# Minibinder substitutions at a methionine-centred site on a Chitinophaga protein

A methionine on an exposed strand, bordered by both greasy and charged side chains, marks this site on a lipocalin-like domain-containing protein from Chitinophaga. Every structure and outcome described here is computed rather than measured.

Target sequence: MNSIYSLLVSSFLYLACTNAKPNQTNGKITGRWLPVKSVMSCVEDGKKTFDKTDSSFSPNDVMVFKDNGVLEDGGQRYEAYTIDLQTKQLTLQEGGGYGITFKIRTMNPEELVIFREDEEIFKNKKRQMKLEIYFRRI

Starting binder, 71 residues: MFFEELDKIAEEFKEDKDIEKAVEELVELIKKDPSMVPEVFKSVADDPDFDDVLNKLMRALFKMPFVFRKR

Backbone model:
């Protein structure tokens, strides 16, 4: 009796977890996002040559995305944003309309992960650089 | 030369420990050749004295219009 119940409960939990697989963009950008870490890495011909993590963010680094496209980042640089959920792109804009576009890897109610990447041939080697920023909603 | 300037910046930082100055100089150096960003990180990645410099440099790169190469 307990064994049969245990198997049914385990199967139910597995199905529930499978059915609840996260939608990477099932959240919204608006709200308060605290950066918790950034990671920069380089891969050359398939081999990682460095990986640097910055975990030194503080509450003053919070970014506030308002419904009207206004971005408040503690007065540092950005003042506006646009987002395109079809292309999974977030553009952060400073005064004068200058914008920097990131790709959105994850956006759910609790987590935002954005990144920039570039690829080039450097000294006859294929080089890929990536900068990732991890945020938590607060 | 890029590496000569990089070495000079690194030597000055080891003497004065001025993080903000080092970051500003590295940013200006990278602007001359953005494709060399990985070389900056690789040259000092194993030196813990530069950990805070690299953290702040990453934040500066996050906010720059170019990403990691010169066009």
């Amino acid at each position: 009796m307990n064994s049969i119940y245990s198997l049914l409960v385990s199967s139910f939990l597995y199905l529930a977890c499978t059915n609840a697989k996260p939608n990477q963009t099932n959240g919204k950008i608006t709200g308060r996002w605290l950066p918790v870490k950034s990671v920069m890495s380089c891969v050359e011909d398939g081999k990682k040559t460095f990986d640097k993590t910055d975990s030194s963010f503080s509450p003053n680094d919070v970014m506030v995305f308002k419904d009207n496209g206004v971005l408040e980042d503690g007065g540092q640089r950005y003042e506006a944003y646009t987002i395109d959920l079809q292309t999974k792109q977030l553009t952060l804009q400073e005064g004068g309309g200058y914008g920097i576009t990131f790709k959105i890897r994850t956006m759910n109610p609790e987590e935002l992960v954005i990144f920039r990447e570039d690829e080039e041939i450097f000294k006859n080697k294929k080089r890929q650089m990536k900068l990732e920023i991890y945020f938590r909603r607060i | 030369m890029f590496f000569e300037e990089l070495d000079k910046i690194a030597e000055e930082f080891k003497e004065d420990k001025d993080i903000e100055k080092a970051v500003e100089e590295l940013v200006e150096l990278i602007k001359k050749d953005p494709s060399m960003v990985p070389e900056v990180f690789k040259s000092v990645a194993d030196d813990p004295d530069f950990d805070d410099v690299l953290n702040k440099l990453m934040r500066a790169l996050f906010k720059m219009p170019f990403v990691f190469r010169k066009r």

The binder lays helices 3 and 4 and its C-terminal loop against the target's strands, with its Phe41, Met58, Leu61 and Phe68 gathered around that methionine, Met40. Each variant is made from the running best, initially the starting design, and compared with it. All substitutions are in the binder.

## 1. Asn55Asp

Asn55Asp, in helix 4, is strongly disfavored by the calculation. The asparagine hydrogen-bonds to target Lys52 and rests against target Asp54. The variant has no reliable pose, but placing a carboxylate beside Asp54 plausibly costs more than any attraction to Lys52 repays.

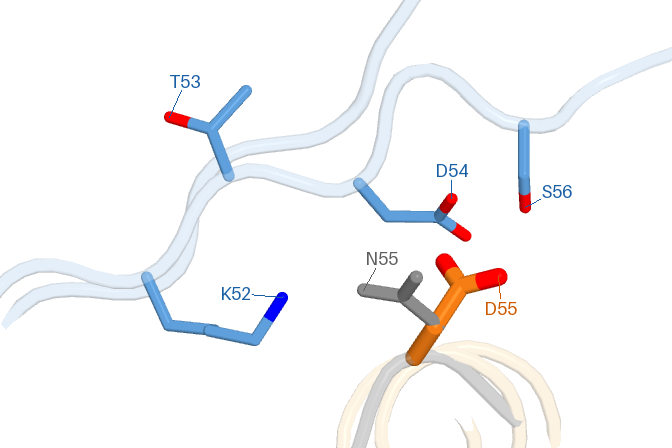
Asn55Asp overlaid on the earlier pose near target Lys52, Asp54 and Ser56, with the old side chain gray, the new one orange and target residues blue. Dashes in these pictures mark polar contacts in a single prediction; the text goes by what most predictions agree on, which may be fewer bonds.

## 2. Asp51Tyr

With Asp51Tyr, in helix 4, the design is expected to be a weaker binder. The aspartate forms a salt bridge with target Lys52, which the tyrosine only grazes. Losing that charge pair is the likely cost, and new contacts elsewhere, including one between binder Glu5 and target Arg77, do not make up for it.

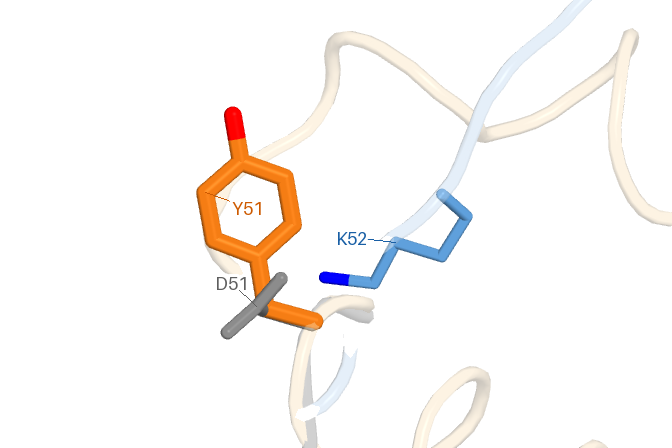
Asp51Tyr beside target Lys52.

## 3. Arg59Gln and Pro65Ala

Together, Arg59Gln and Pro65Ala come out far behind in the prediction. Arg59, in helix 4, forms salt bridges with target Asp54 and Asp61, hydrogen-bonds to Ser56 and lies against Phe57. Pro65, in the C-terminal loop, rests on target Tyr98 and makes a backbone hydrogen bond to Arg116. No dependable pose emerges, and either the lost charge or a looser loop could be responsible.

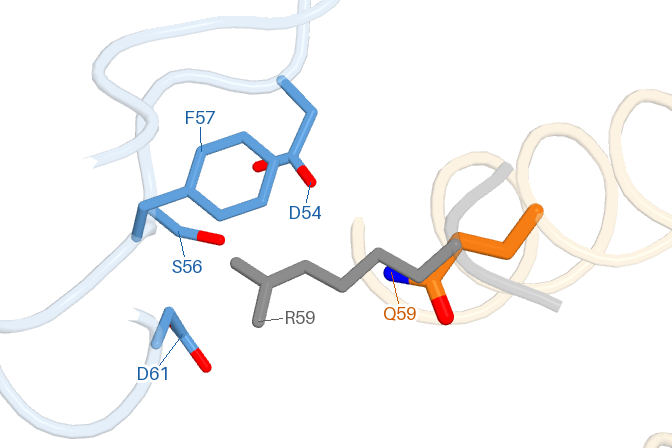
Arg59Gln overlaid on the earlier pose near target Asp54, Ser56, Phe57 and Asp61.

## 4. Arg59Thr and Pro65Ala

Pairing Arg59Thr with Pro65Ala is predicted to impair binding severely, and leaves the pose uncertain. Threonine is short and neutral, a poor substitute for arginine's reach toward the target's aspartates. Because this variant shares Pro65Ala with the previous one, the proline's loss could also explain both results.

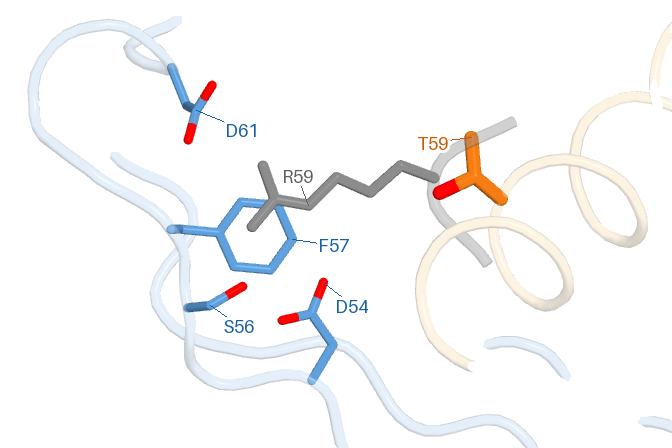
Arg59Thr overlaid on the earlier pose near target Asp54, Ser56, Phe57 and Asp61.

## 5. Asn55Asp and Met58Leu

The combination of Asn55Asp and Met58Leu is predicted to be very damaging. Asp55 gives up the hydrogen bond to target Lys52 and sits near the like charge of Asp54, supporting the repulsion inferred earlier. Leu58, in helix 4, keeps the methionine's contacts with target Met40, Lys52 and Asp54 but misses Ser38 and Val39. Since Asn55Asp is already very costly alone, the leucine's effect remains unclear.

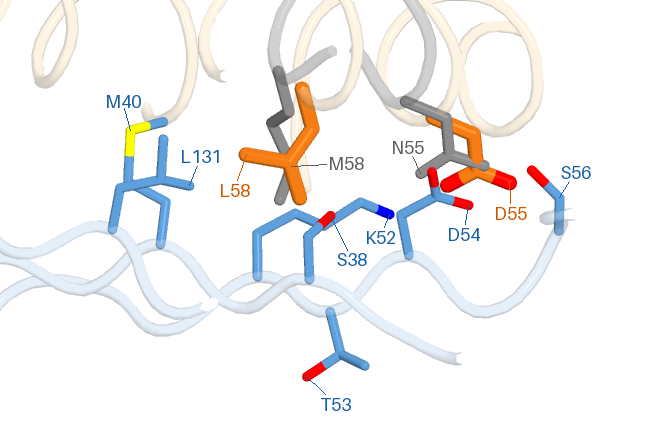
Met58Leu and Asn55Asp among target Ser38, Met40, Lys52, Asp54 and Ser56.

## 6. Phe66Trp

Phe66Trp, in the C-terminal loop, is predicted to be tolerated, with essentially no change. Neither ring makes a lasting contact with the target, so the extra aromatic surface apparently has nothing to bind. The starting design remains the running best.

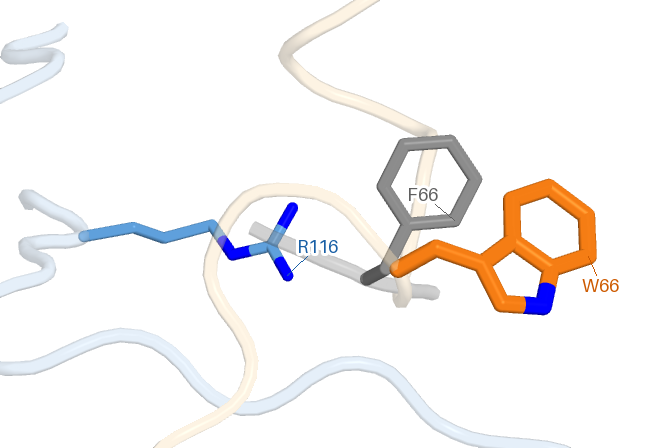
Phe66Trp near target Arg116.

## 7. Glu39Trp and Met64Glu

The variant carrying Glu39Trp and Met64Glu is disfavored by the calculation. Glu39, in helix 3, lies near target Glu44 and forms a salt bridge with Arg127, whereas tryptophan finds no stable partner. The neighboring bridge from binder Lys42 to Glu44 also disappears. In the loop, Met64's backbone hydrogen bond to target Arg116 gives way to a glancing contact, although binder Phe68 gains such a bond. Either substitution could account for the decline.

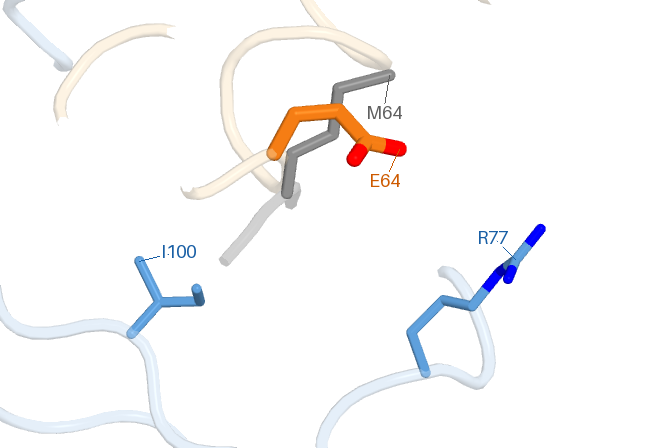
Met64Glu near target Arg77 and Ile100.

## 8. Met58Trp

Met58Trp is expected to give a much weaker binder. The flexible methionine fits among target Ser38, Val39, Met40, Lys52 and Asp54. A broad, rigid indole is probably too bulky for this space, though the variant's pose is too uncertain to identify a clash.

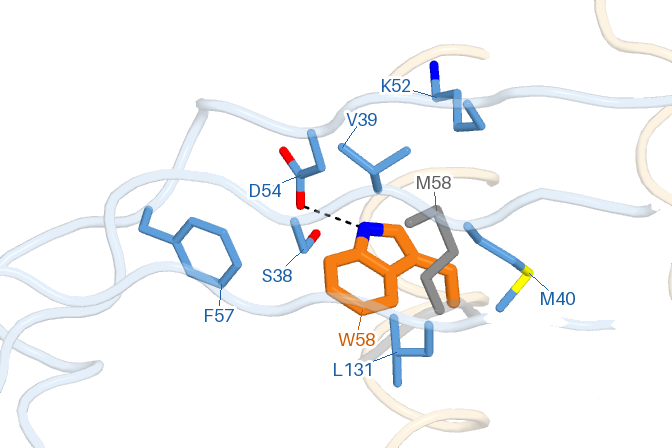
Met58Trp among target Ser38, Val39, Met40, Lys52 and Asp54.

## 9. Arg59His

Arg59His comes out behind in the prediction. Histidine hydrogen-bonds to target Asp54 and Ser56 and still lies against Phe57, but the salt bridges to Asp54 and Asp61 are gone. Nearby, binder Phe62 loses its contacts with target Leu131 and Arg116. A shorter, mostly neutral side chain seems to serve this acidic patch less well than a long cation.

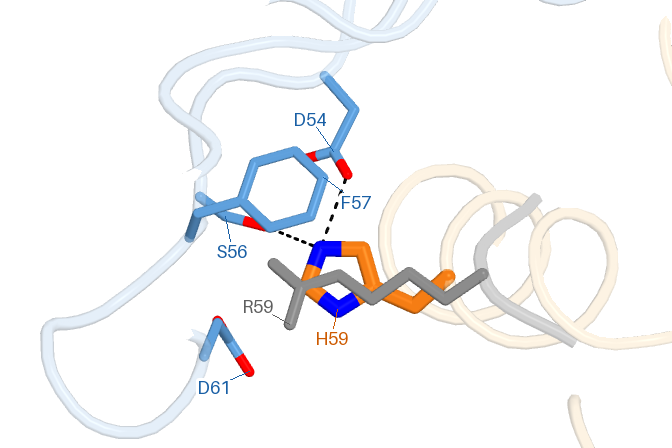
Arg59His with target Asp54, Ser56, Phe57 and Asp61.

## 10. Pro38Glu and Arg59Leu

The calculation strongly disfavors Pro38Glu with Arg59Leu, and no convincing pose is found. Pro38, in helix 3, nestles against target Cys42, Phe50, Arg127 and Met129. Glutamate would bring charge into that largely nonpolar spot, while leucine removes the charge facing target Asp54. Both are plausible liabilities, and their effects cannot be separated.

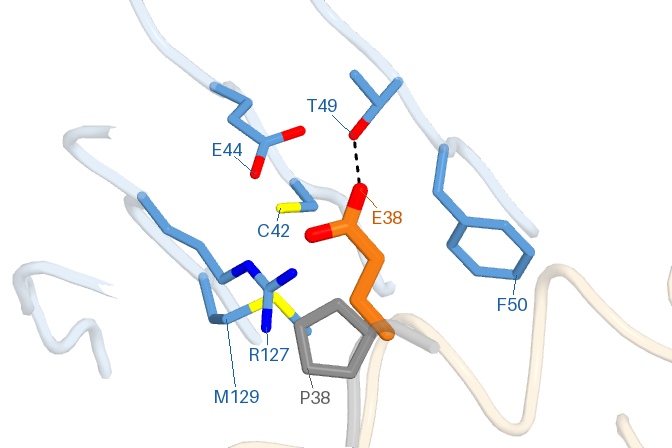
Pro38Glu near target Cys42, Glu44, Phe50, Arg127 and Met129.

## 11. Lys63Arg and Arg69Ile

Lys63Arg and Arg69Ile are predicted to be tolerated as a pair, leaving the running best unchanged. At the end of helix 4, Arg63 leans on target Arg77 and Tyr78 as the lysine does, but lacks the backbone hydrogen bond to Arg77 and sits near its like charge. In the loop, Arg69 only brushes target Asp118 and Glu120, and isoleucine brushes Asp118. The modest changes in contact fit the neutral outcome.

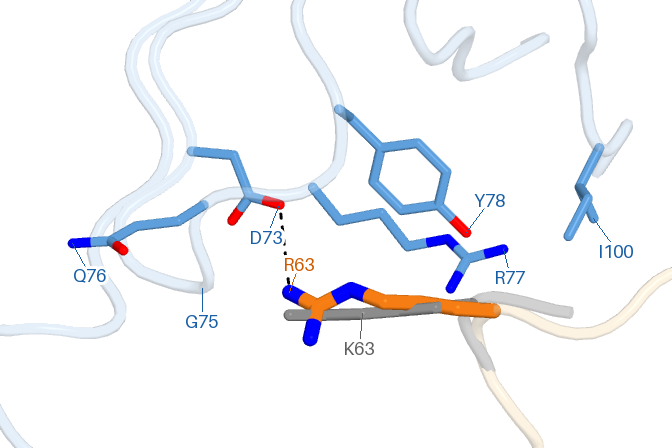
Lys63Arg near target Asp73, Arg77 and Tyr78.

## 12. Arg59Lys and Phe62Met

Arg59Lys with Phe62Met is predicted to improve binding, and this variant becomes the running best. Lysine retains the salt bridge to target Asp54, the hydrogen bond to Ser56 and the contact with Phe57, so the lost bridge to Asp61 appears dispensable.

One turn along helix 4, Met62 keeps the phenylalanine's packing against target Leu131 and Ile133 but no longer reaches Phe102. The backbone hydrogen bond to target Arg116 is lost here and appears at binder Phe68. Flexible side chains may let the helix settle better, but the contacts do not clearly explain the gain, and neither substitution can be credited alone.

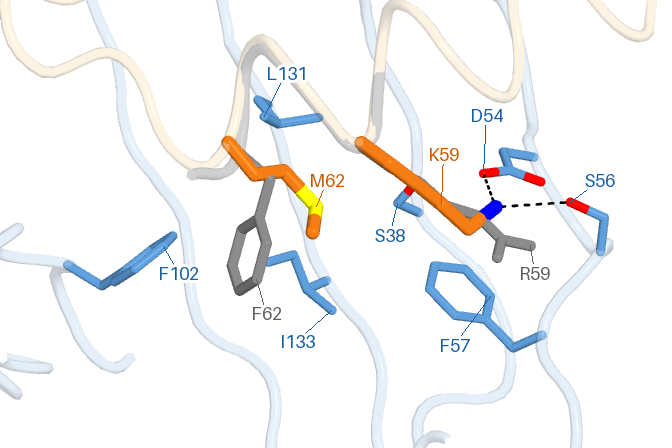
Phe62Met and Arg59Lys with target Asp54, Ser56, Phe57, Phe102, Leu131 and Ile133.

## 13. Leu61Lys

Leu61Lys, in helix 4, is predicted to be highly damaging. Leucine presses against target Met40, in the middle of the nonpolar patch. The variant has no trustworthy pose, probably because burying a lysine would strip water from its charge without adequate compensation.

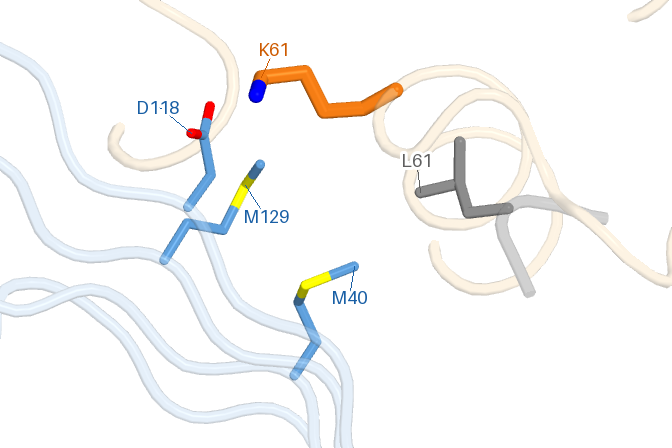
Leu61Lys overlaid on the earlier pose near target Met40, Asp118 and Met129.

## 14. Pro38Trp

Pro38Trp falls far behind the running best in the prediction. Tryptophan keeps the proline's contacts with target Cys42, Phe50 and Met129, loses Arg127, and reaches Met40 and Ser41. Meanwhile, binder Val37 leaves target Met129, binder Phe41 leaves Lys52, and binder Met62 leaves Leu131. The large ring seems to gain its contacts by displacing its neighbors.

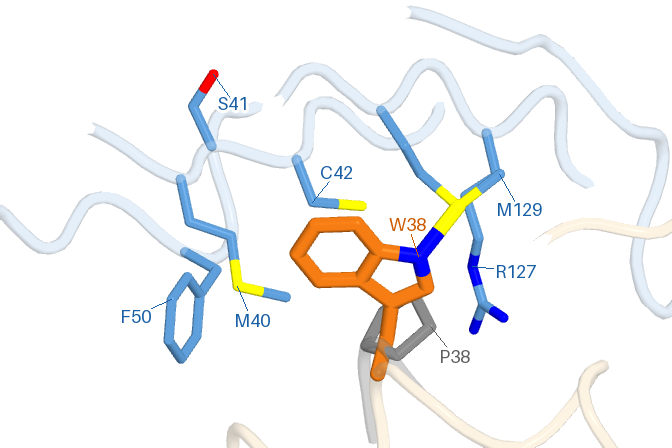
Pro38Trp among target Met40, Ser41, Cys42, Phe50, Arg127 and Met129.

## 15. Phe41Val

Shortening a helix 3 side chain with Phe41Val is predicted to impair binding. Valine still touches target Met40 and Phe50, but lacks the phenylalanine's reach to Lys52. Binder Asn55 also loses its hydrogen bond to Lys52, and binder Lys42 its salt bridge to target Glu44. The ring may therefore fill space that helps position both helices.

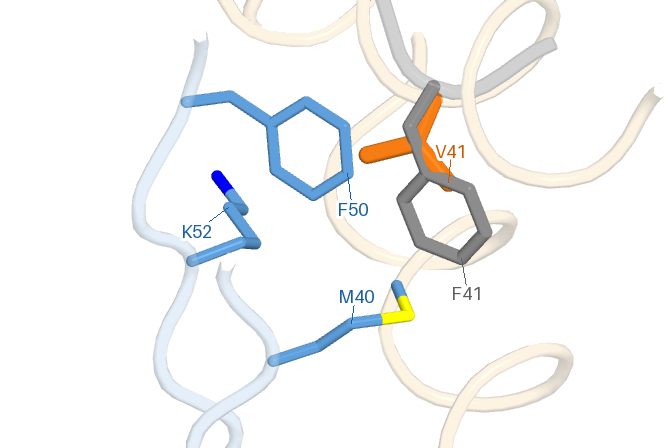
Phe41Val with target Met40, Phe50 and Lys52.

## 16. Arg69Ile

On its own, Arg69Ile is disfavored by the calculation. Arginine only skims target Asp118, and isoleucine only skims Arg116, so direct contacts explain little. A loose attraction to the acidic strand may be lost, although the same substitution is tolerated alongside Lys63Arg in the starting design.

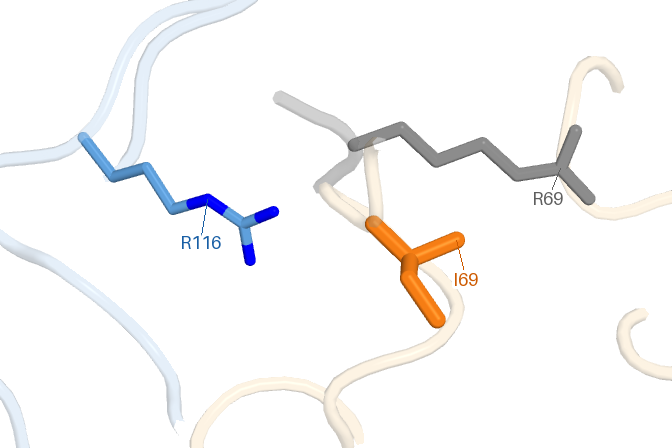
Arg69Ile near target Arg116, with the old binder overlaid on the new pose.

## 17. Phe66Asn

Phe66Asn is predicted to be advantageous, and is carried forward into the running best. Neither side chain holds a steady contact with the target. However, binder Arg69 now forms salt bridges with target Asp118 and Glu120, plus a backbone hydrogen bond to Asp118. Asparagine readily adopts turn conformations and may let the loop bend toward that strand, something the swap of one aromatic for another in Phe66Trp would be less likely to do.

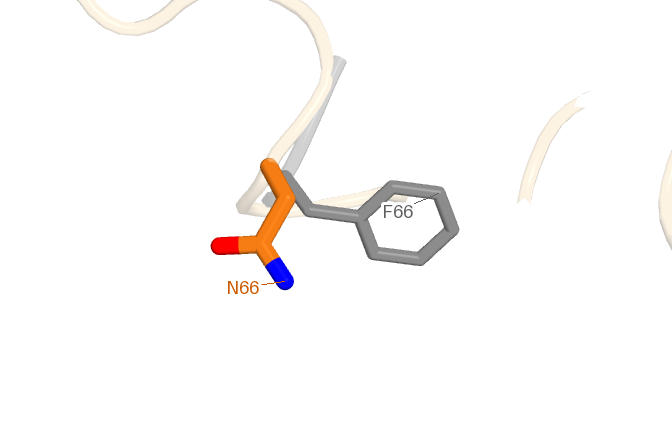
Phe66Asn, with no target residue close enough to be drawn.

## 18. Glu39Lys and Leu61Glu

With Glu39Lys and Leu61Glu, the design is expected to be a far weaker binder, and its pose is unresolved. Glu39 touches target Phe122 and pairs with Arg127, which a lysine could repel, although it might attract Glu44. Glu61 would put a charge where leucine covers target Met40. That echoes Leu61Lys, but the blame cannot be assigned to one substitution here.

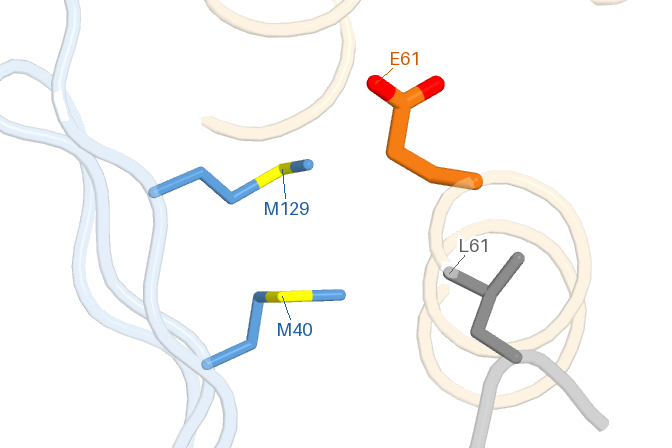
Leu61Glu overlaid on the earlier pose near target Met40 and Met129.

## The resulting design

The best design overall is variant 17, which carries Arg59Lys, Phe62Met and Phe66Asn. It comes out ahead of the starting design in the prediction, with a confidently modelled interface. Its tail follows a target strand, where binder Lys70 makes a backbone hydrogen bond with Glu117 and a salt bridge with Glu119.

Final binder: MFFEELDKIAEEFKEDKDIEKAVEELVELIKKDPSMVPEVFKSVADDPDFDDVLNKLMKALMKMPNVFRKR

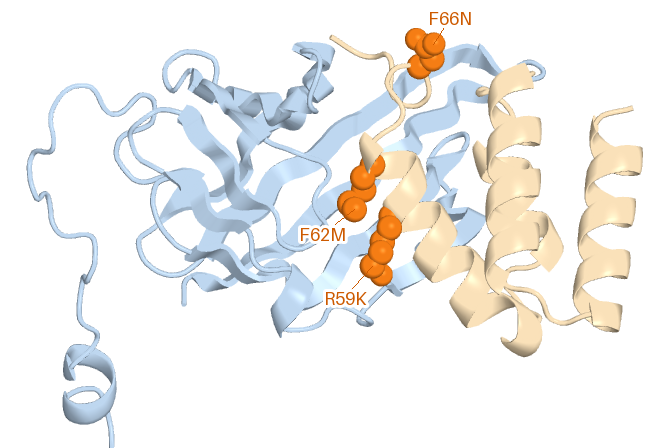
The final complex, with the target pale blue, the binder pale orange and the side chains that differ from the start as orange spheres.

## What this target wants from a binder

The predictions favor a closely fitted nonpolar center over target Met40, Phe50, Met129 and Leu131. On the binder, this means a compact proline at 38, an aromatic ring at 41, a flexible methionine at 58 and a leucine at 61, supported by Met62 and Phe68. They disfavor tryptophan at 38 or 58, shrinking 41 to valine, and charge at 61.

Around that center, the predictions favor an acid at binder position 51 for target Lys52, a neutral amide rather than an acid at 55, and a long cation at 59 for target Asp54. Binder Glu39 and Pro65 seem worth keeping, though neither is tested alone. In the tail, the preference is for asparagine over an aromatic at 66, and for arginine at 69, facing target Asp118 and Glu120.